# Editing a nanobody against a peptidoglycan-binding domain

The surface covered by this nanobody (VHH) combined a helix, neighbouring strands and several loops, with exposed aromatic side chains lying beside polar and charged ones. It belongs to a peptidoglycan-binding domain-containing protein from Actinomycetes. All structures and binding effects described here were computed, and none was measured in a laboratory.

Target sequence: MAVSVAMLGSGLLGVATATPASAATPTCDWVGSYAGAWVPMHRGTSTVNCNMVQGTNSPAVQKLQYSMNLCYGENLSLDGDFGPATKAALIRTQRKAGTPADGQYGPNTRTAMYHQAINGGCTRVP

Starting nanobody: DVQLVESGGGLVQPGGSLRLSCAASESIASIEIMAWYRQGPGEQRELVAVISSRGTTYYADSVKGRFTISRDNAKNMVYLLMSNLRPEDTAVYYCNRLDGDPWGQGTQVTVSS

Predicted starting complex, target first:
């Protein structure tokens, strides 16, 4: 991921080349504390800007499953497998949270849904 | 709910090793994911190692290659073998399910400088 900026000197507008979007949003495969909640994140970079989709297996998926059970009344197995049942539950969660219900967890779903709060209960995170 | 009791912490020199134990009050065979967390002084609790019921393991990058998580479902035990310990590994270590509540008292690991 290269960022290129061309400036034509002080007081001149540089030519800003649009860099390709930085690499695809990474997969959430870990869990961390973030803004008072346990939140899926990407292990290598510790970013919460990550995605999970059907077909993934990780500690992050188990945390998503638990947050949906706790905060949205779902009854998922906490197996860490993002299978059809997890996708269906996520669609229901997304509808309740008021975000597009595509069955994919990403940054828009993160900010819309409640997650397990570190100190008990449920909370939203940025 | 499963009660979890951590033990095996202590004071150790850099480069040393410790084995932490986590005793469960009930069978852990049906618990899909068991984990070790740690909390250093002034830090938030962080996930360190994970083991599935099938034996698949995951580690935080900071401990990969040095720590080994294992589980013995017959004894209702989870272990964390820590080797090549560093001062930054100093923390209270907690065992839990990945869905984590409630927490035990933890076991203190201090790597002396």
């Amino acid at each position: 991921m290269a960022v290129s900026v061309a400036m034509l000197g002080s007081g001149l507008l540089g030519v800003a080349t649009a860099t390709p979007a930085s690499a695809a949003t990474p997969t959430c495969d870990w869990v961390g504390s973030y803004a008072g909640a346990w939140v899926p994140m990407h292990r290598g970079t510790s970013t919460v800007n990550c995605n999970m989709v059907q077909g993934t297996n990780s500690p992050a998926v188990q945390k998503l499953q638990y947050s949906m059970n706790l905060c949205y009344g779902e009854n998922l197995s906490l197996d860490g497998d993002f299978g059809p049942a997890t996708k269906a539950a996520l669609i229901r969660t997304q509808r309740k949270a008021g975000t597009p219900a595509d069955g994919q967890y990403g940054p828009n779903t993160r900010t819309a849904m409640y997650h397990q709060a570190i100190n008990g209960g449920c909370t939203r995170v940025p | 709910d499963v009660q979890l009791v951590e033990s095996g912490g202590g004071l150790v020199q850099p480069g040393g090793s410790l084995r932490l134990s986590c005793a469960a009050s009930e069978s852990i065979a049906s618990i899909e994911i068991m984990a070790w967390y740690r909390q250093g002084p002034g830090e938030q609790r962080e996930l360190v190692a994970v083991i599935s019921s099938r034996g698949t393991t995951y580690y935080a990058d900071s401990v990969k290659g040095r720590f080994t998580i294992s589980r013995d479902n017959a004894k209702n035990m989870v272990y964390l073998l820590m080797s090549n310990l560093r001062p930054e590994d100093t923390a209270v270590y907690y065992c839990n399910r990945l869905d984590g509540d409630p927490w035990g008292q933890g076991t203190q690991v201090t790597v002396s400088s």

Residues are numbered sequentially along each chain, without an antibody numbering scheme. Every edit was made in the binder, and each trial was compared with the parent, the best design up to that point.

At the start, the binder's framework residues Tyr37, Arg45 and Trp103 lay against target Trp38. Binder Leu47, Val50, Tyr58 and Ala60 gathered around target Trp30. Binder Ile33, Leu98 and Asp99 met the target helix carrying Pro59, Gln62, Lys63 and Tyr66.

## Trial 1: Tyr59→Thr

Relative to the parent, Tyr59→Thr made the nanobody a poorer predicted binder. This CDR2 tyrosine had only grazed target Trp30 and Arg43, whereas threonine formed a backbone hydrogen bond to Arg43. An added bond would not explain a decline, so the cause was unclear. The edit was discarded.

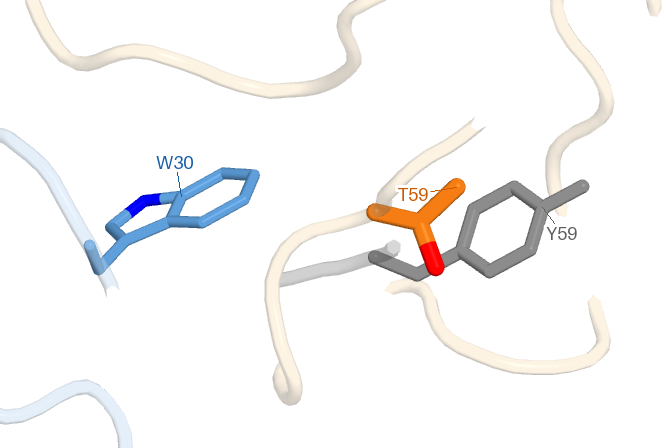
Binder Tyr59→Thr near target Trp30, with the old side chain in gray, the new one in orange and the target in blue. Only one of the repeated predictions is pictured each time, with dashes for its possible hydrogen bonds; some don't hold up in repeat predictions, and the text doesn't count them.

## Trial 2: Glu32→Val + Tyr58→Val + Asp99→Tyr + Gly100→Leu

For Glu32→Val + Tyr58→Val + Asp99→Tyr + Gly100→Leu, predicted binding was about steady. In CDR1, Val32 only brushed target Leu78, against which glutamate had rested. In CDR2, Val58 kept target Trp30 and reached Arg43, but gave up Pro59 and a hydrogen bond to Asn57. In CDR3, Tyr99 lay against target Tyr66 and Leu78 without aspartate's backbone bond to Gln116, and Leu100 stayed as marginal as glycine. Gains and losses may have cancelled, and the parent was retained.

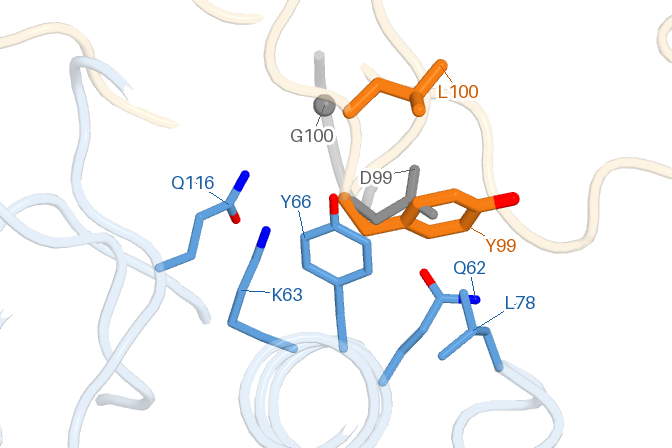
Binder Asp99→Tyr + Gly100→Leu with target Gln62, Lys63, Tyr66, Leu78 and Gln116.

## Trial 3: Leu98→Asn

Leu98→Asn left the modelled hold on the target much as it was. The CDR3 leucine had nestled against target Pro59 and Gln62 and made a backbone hydrogen bond to Lys63. Asparagine merely skimmed Lys63 and Tyr66, and binder Asp99 lost its backbone bond to target Gln116. The contacts did not show why these losses cost so little. Leucine stayed.

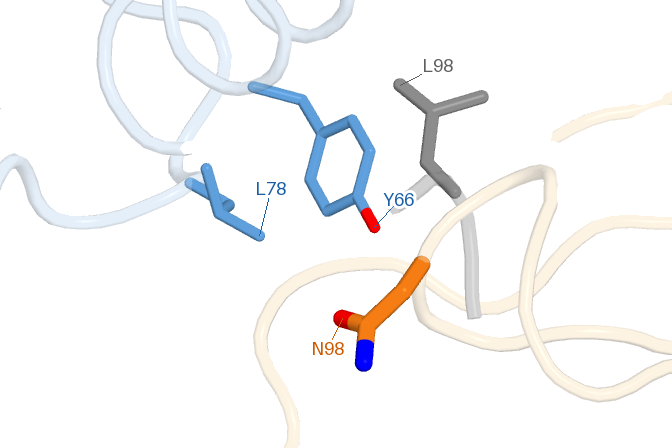
Binder Leu98→Asn near target Tyr66 and Leu78, with the old binder laid onto the new pose.

## Trial 4: Tyr59→Ala

With Tyr59→Ala in place, predicted binding fell. The variant could not be placed reliably on the target, leaving no new contacts to read. Both smaller replacements had now fared worse than tyrosine, despite its faint contact with target Trp30 and Arg43. Perhaps the ring supported CDR2 in this particular parent, which was kept.

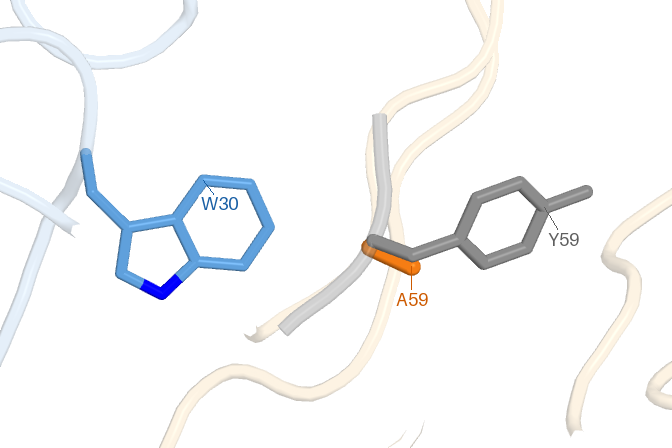
Binder Tyr59→Ala beside target Trp30.

## Trial 5: Glu32→Asp + Arg54→Ile + Tyr58→Ser + Arg97→Tyr

Compared with the parent, Glu32→Asp + Arg54→Ile + Tyr58→Ser + Arg97→Tyr gave a far poorer predicted binder, with no dependable pose. Binder Glu32 had touched target Leu78, and binder Tyr58 had covered target Trp30 and Pro59. Neither arginine had a lasting target contact. The set shortened contacting side chains and removed positive charge together, so no single edit could be blamed. All were dropped.

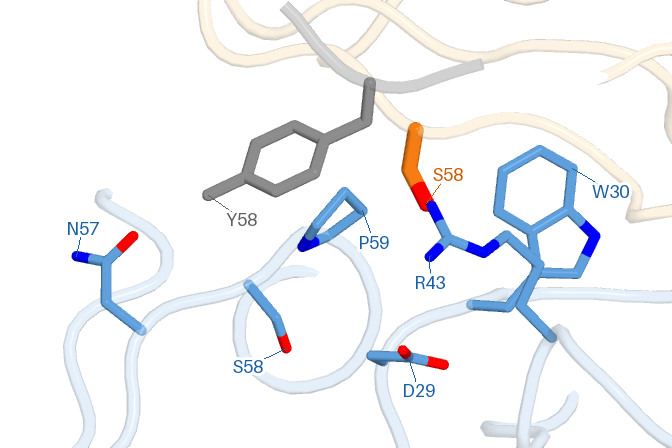
Binder Tyr58→Ser with target Asp29, Trp30, Arg43, Asn57, Ser58 and Pro59.

## Trial 6: Arg97→His

For Arg97→His, computed binding was lower. Neither residue made a persistent target contact from this CDR3 position. Histidine is shorter and mostly uncharged, so an indirect effect on loop shape or overall charge was possible. Arginine was retained.

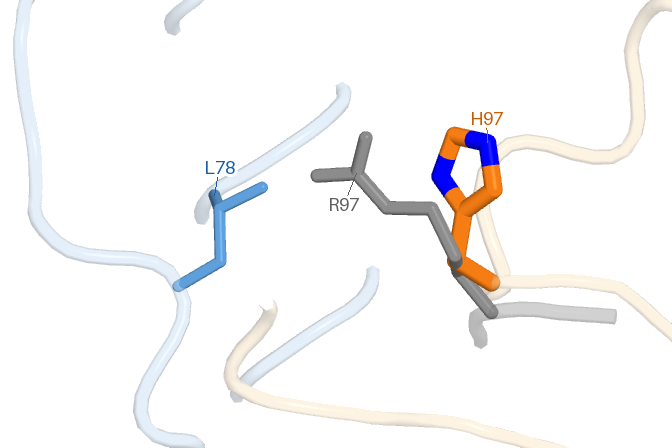
Binder Arg97→His near target Leu78.

## Trial 7: Arg54→Tyr

Arg54→Tyr left the predicted hold far looser, and the binder's placement became uncertain. This CDR2 arginine had no stable partner on the target, but it lay near the acidic target residues Asp79 and Asp81. Charges attract without direct contact, so a neutral ring may have forfeited a useful pull. The parent stood.

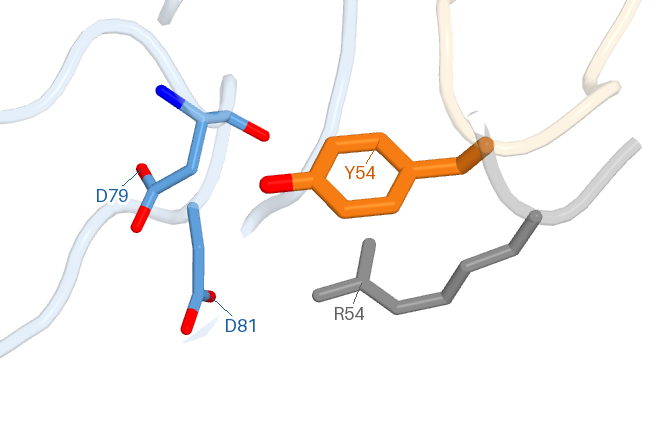
Binder Arg54→Tyr near target Asp79 and Asp81.

## Trial 8: Leu98→Lys

With Leu98→Lys in place, modelled binding fell sharply, and no trustworthy pose emerged. Leucine had sat against target Pro59 and Gln62, bonded through its backbone to Lys63. Because neutral asparagine had been tolerated, polarity alone was an unlikely cause. A long, positively charged side chain beside target Lys63 was a more plausible one. The edit was rejected.

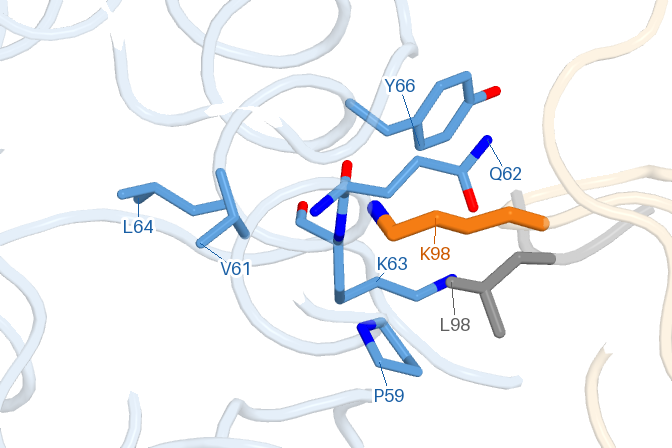
Binder Leu98→Lys, laid onto the earlier design's pose, with target Pro59, Gln62, Lys63 and Tyr66.

## Trial 9: Val50→Leu

Against the parent, Val50→Leu produced a poorer predicted binder whose position on the target was unresolved. The CDR2 valine had fitted against target Trp30 and Pro59. Leucine is also hydrophobic, but it is longer and branches farther from the backbone, so it may have crowded that space. Valine stayed.

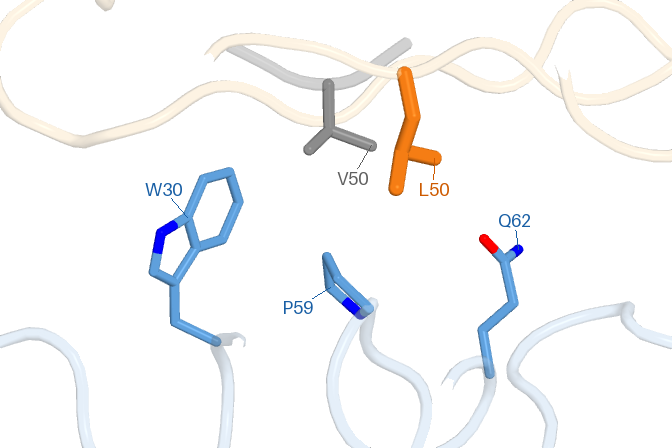
Binder Val50→Leu with target Trp30, Pro59 and Gln62.

## Trial 10: Tyr58→Pro

For Tyr58→Pro, predicted binding was higher. Proline preserved tyrosine's contacts with target Trp30 and Pro59, though the hydrogen bond to Asn57 disappeared. Elsewhere, binder Arg54 gained a salt bridge with target Asp81. Proline restricts the backbone and may have set CDR2 in a shape that allowed this pairing. The variant became the parent.

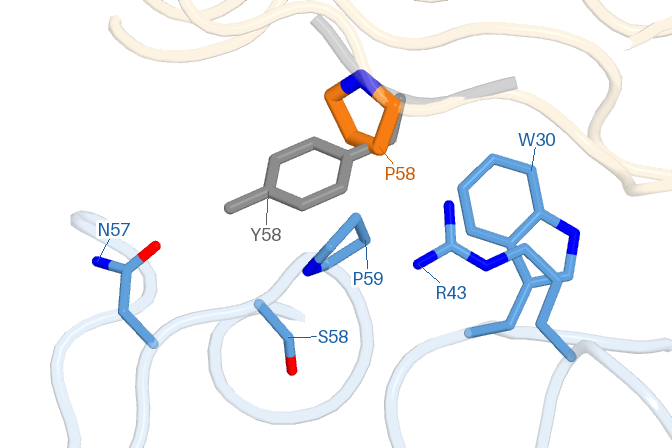
Binder Tyr58→Pro with target Trp30, Arg43, Asn57, Ser58 and Pro59.

## Trial 11: Leu98→Pro

Leu98→Pro left the computed hold much looser than the parent's. Proline kept target Gln62 and the backbone bond to Lys63 but lost Pro59, and binder Arg45 came away from target Trp38. Asparagine had also lost Pro59 at little cost, so backbone restriction was the likelier problem, perhaps shifting how the binder sat. Leucine was kept.

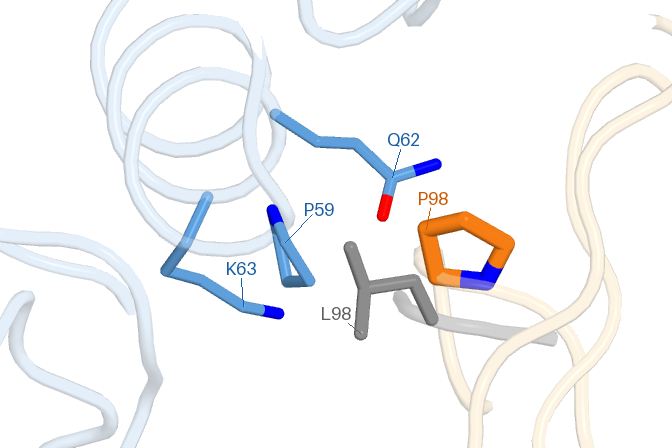
Binder Leu98→Pro with target Pro59, Gln62 and Lys63.

## Trial 12: Ile33→Leu + Tyr59→Arg + Leu98→Phe + Asp99→Lys

With Ile33→Leu + Tyr59→Arg + Leu98→Phe + Asp99→Lys in place, predicted binding dropped steeply, and the complex could not be modelled with confidence. Binder Ile33, Leu98 and Asp99 had all touched the target helix, while the backbone of Tyr59 bonded to target Arg43 in this parent. Added bulk at the helix, or positive charge near target Arg43 and Lys63, could each have hurt. None of the edits was carried forward.

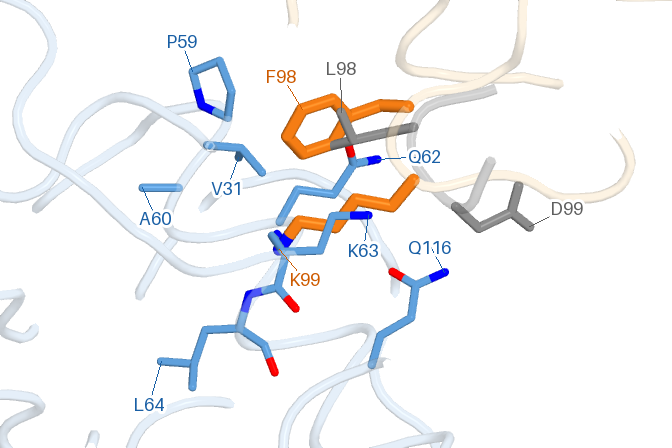
Binder Leu98→Phe + Asp99→Lys, laid onto the earlier design's pose, with target Pro59, Gln62, Lys63 and Gln116.

## Trial 13: Tyr59→Phe

Relative to the parent, Tyr59→Phe gave a roughly equivalent predicted binder. Phenylalanine kept the backbone hydrogen bond to target Arg43, which suggested that tyrosine's hydroxyl contributed little. The parent was unchanged.

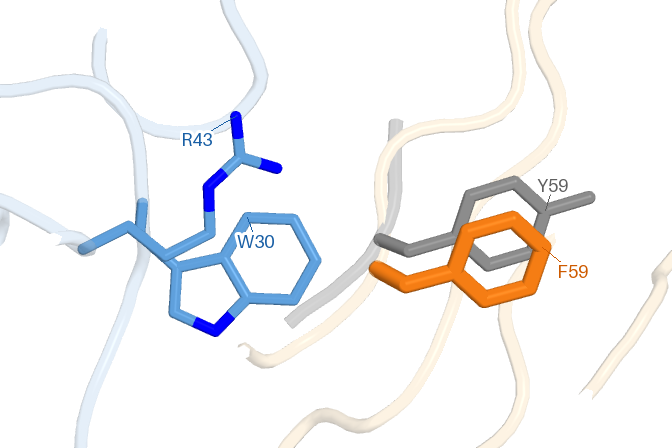
Binder Tyr59→Phe with target Trp30 and Arg43.

## Trial 14: Asp99→Glu

For Asp99→Glu, modelled binding was much higher. Aspartate had rested against target Tyr66 and made a backbone hydrogen bond to Gln116. Glutamate retained both, added a hydrogen bond to target Gln62 and reached Leu78. Its extra methylene apparently carried the same charge within range of a new partner. This variant became the parent.

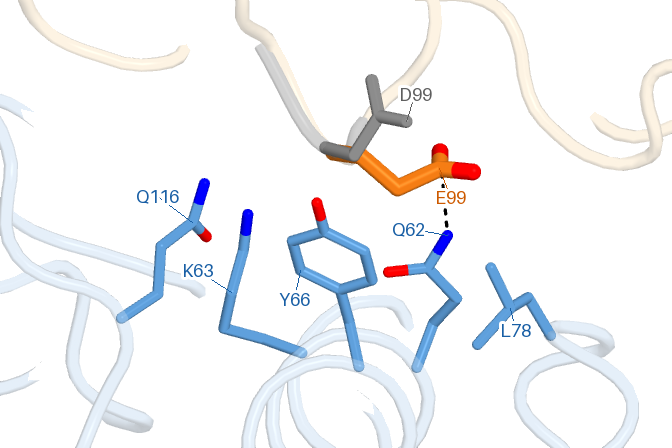
Binder Asp99→Glu with target Gln62, Lys63, Tyr66, Leu78 and Gln116.

## Trial 15: Glu32→Asn + Thr57→Ala + Pro58→Tyr + Tyr59→Thr

Glu32→Asn + Thr57→Ala + Pro58→Tyr + Tyr59→Thr left the predicted hold tighter. In this parent, binder Glu32 had lain against target Asp79, acid beside acid. Asparagine kept that contact without the charge and hydrogen-bonded to target Gln62 and the backbone of Asp79. Binder Ile33 also gained contact with target Pro59.

In CDR2, position 57 had no lasting target contact before or after. The restored Tyr58 leaned on target Arg43 instead of Trp30 and Pro59, Thr59 kept the backbone bond to Arg43, and binder Arg54 lost its salt bridge to target Asp81. Asn32 offered an appealing explanation, but the credit belonged to the set, which became the parent. It included Tyr59→Thr, unfavorable alone in the starting design, a reminder that an edit must be judged in context.

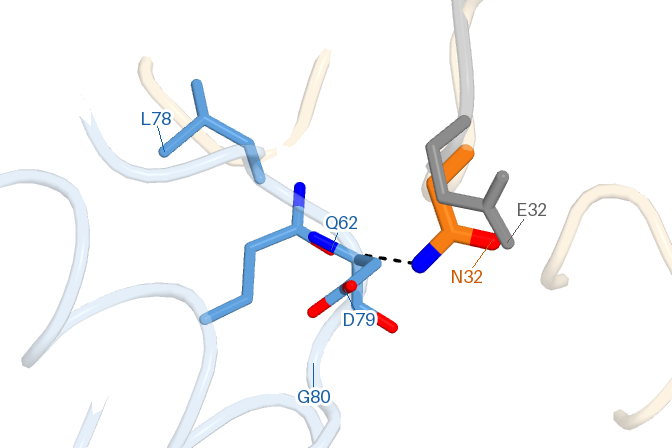
Binder Glu32→Asn with target Gln62, Leu78, Asp79 and Gly80.

## Trial 16: Asn32→Asp

With Asn32→Asp in place, computed binding fell a long way. Aspartate touched target Leu78 and Asp79 but lost the hydrogen bonds to Gln62 and the Asp79 backbone. Binder Ile33 slipped off target Pro59, while binder Tyr58 regained Trp30. Aspartate has nearly asparagine's shape, so the likely causes were the missing amide donor and a negative charge beside target Asp79. Asparagine stayed.

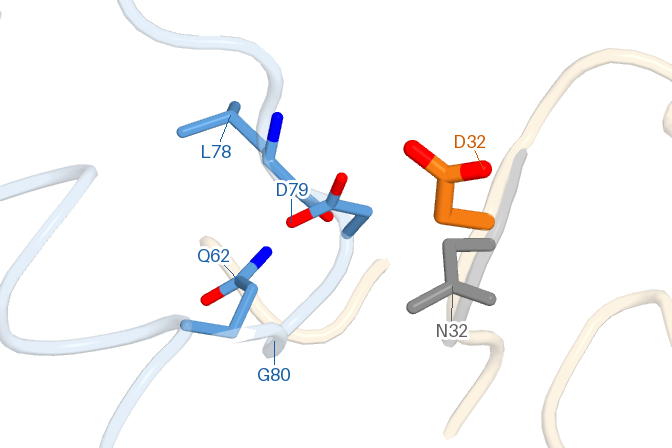
Binder Asn32→Asp with target Gln62, Leu78, Asp79 and Gly80.

## Trial 17: Glu99→Tyr

Measured against the parent's prediction, Glu99→Tyr made a far poorer binder. Tyrosine kept target Tyr66, Leu78 and the backbone bond to Gln116, but not the hydrogen bond to Gln62. Binder Asn32 also lost its bond to target Gln62, and binder Leu98 its backbone bond to Lys63. Glutamate thus seemed to support a polar network that nonpolar contact could not replace. In trial 2, tyrosine had replaced only aspartate, which lacked the Gln62 bond. Glutamate was retained.

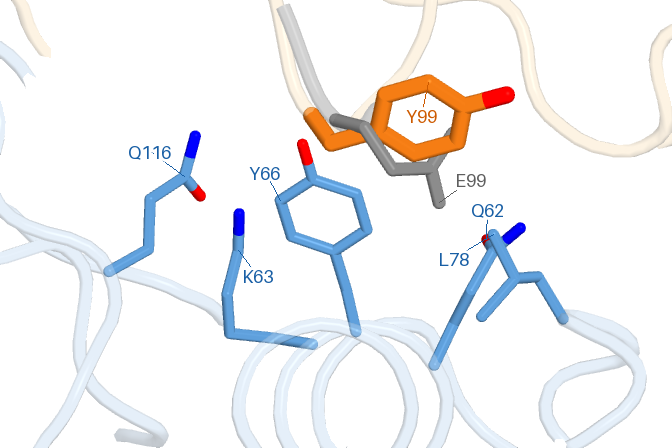
Binder Glu99→Tyr with target Gln62, Lys63, Tyr66, Leu78 and Gln116.

## Trial 18: Asn32→Glu + Ile33→Arg + Tyr58→Ala + Leu98→Asn

For Asn32→Glu + Ile33→Arg + Tyr58→Ala + Leu98→Asn, predicted binding was far lower, with no reliable arrangement of the complex. Binder Asn32, Ile33 and Leu98 had all engaged target Gln62, and binder Tyr58 had met target Arg43. The set returned an acid to the vicinity of target Asp79 and replaced hydrophobic side chains at the helix with polar ones. Their separate effects could not be told apart, and the parent stood.

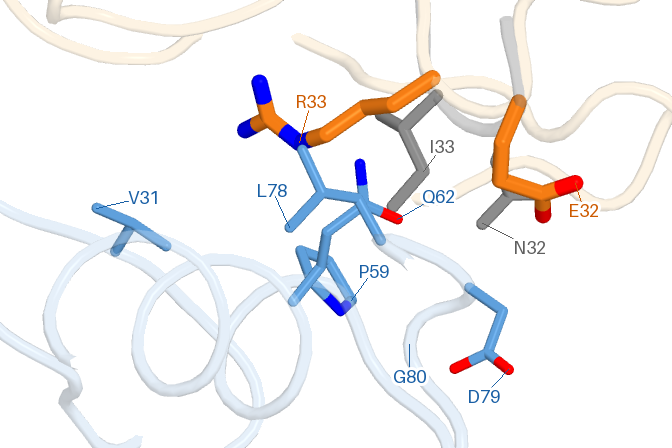
Binder Asn32→Glu + Ile33→Arg, laid onto the earlier design's pose, with target Pro59, Gln62, Leu78 and Asp79.

## Trial 19: Thr59→Ser

Thr59→Ser left the modelled hold essentially as it was. Serine preserved the backbone hydrogen bond to target Arg43, so threonine's methyl group appeared dispensable. Threonine was kept.

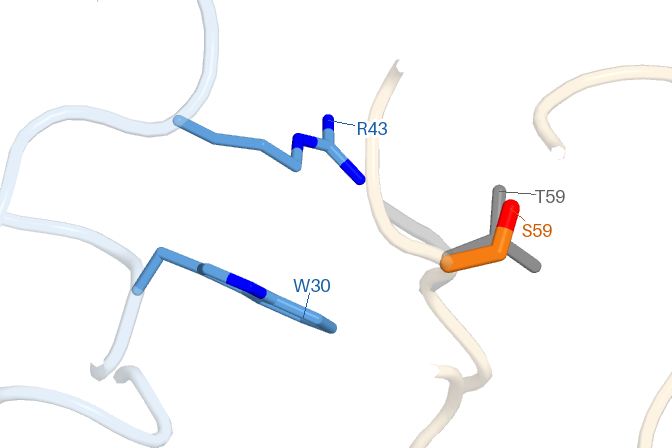
Binder Thr59→Ser with target Trp30 and Arg43.

## The resulting design

The best design came from trial 15 and carried Glu32→Asn + Thr57→Ala + Tyr59→Thr + Asp99→Glu relative to the start. It was predicted to bind far better than the starting nanobody, and its interface was modelled with confidence.

Final sequence: DVQLVESGGGLVQPGGSLRLSCAASESIASINIMAWYRQGPGEQRELVAVISSRGTAYTADSVKGRFTISRDNAKNMVYLLMSNLRPEDTAVYYCNRLEGDPWGQGTQVTVSS

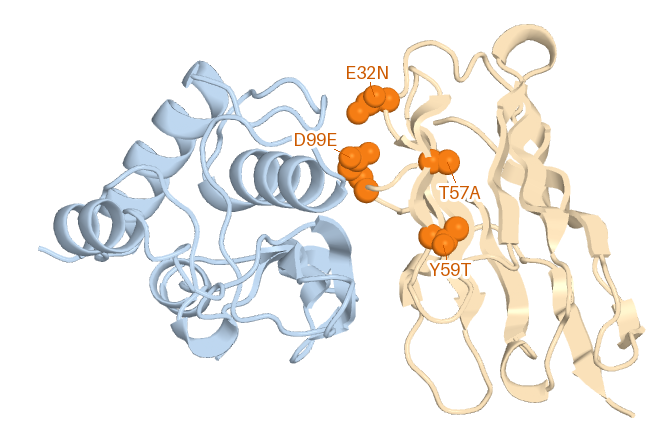
The whole final complex, with the target in pale blue, the binder in pale orange and side chains that differ from the start as orange spheres.

## What this target wants from a binder

The predictions favored a polar network around target Gln62. At binder position 99, that meant glutamate, long enough to bond to Gln62 while lying against Tyr66 and Leu78. At binder position 32, it meant a neutral amide able to bond to Gln62 and the backbone of target Asp79.

Compact hydrophobic side chains carried the adjoining surface. Binder Ile33 and Leu98 covered target Pro59 and Gln62, and binder Leu47, Val50 and Ala60 met target Trp30. Binder Tyr37 lay against target Trp38, although it was never varied. Target Arg43 was met by binder Tyr58, Asp61 and the backbone of position 59, where the acceptable side chains seemed to depend on the surrounding design.

The predictions disfavored aspartate in place of binder Asn32, tyrosine in place of Glu99, lysine or proline at 98, and leucine at 50. They also favored keeping binder Arg54 and Arg97, whose replacement lowered predicted binding even when they had no steady contact with the target.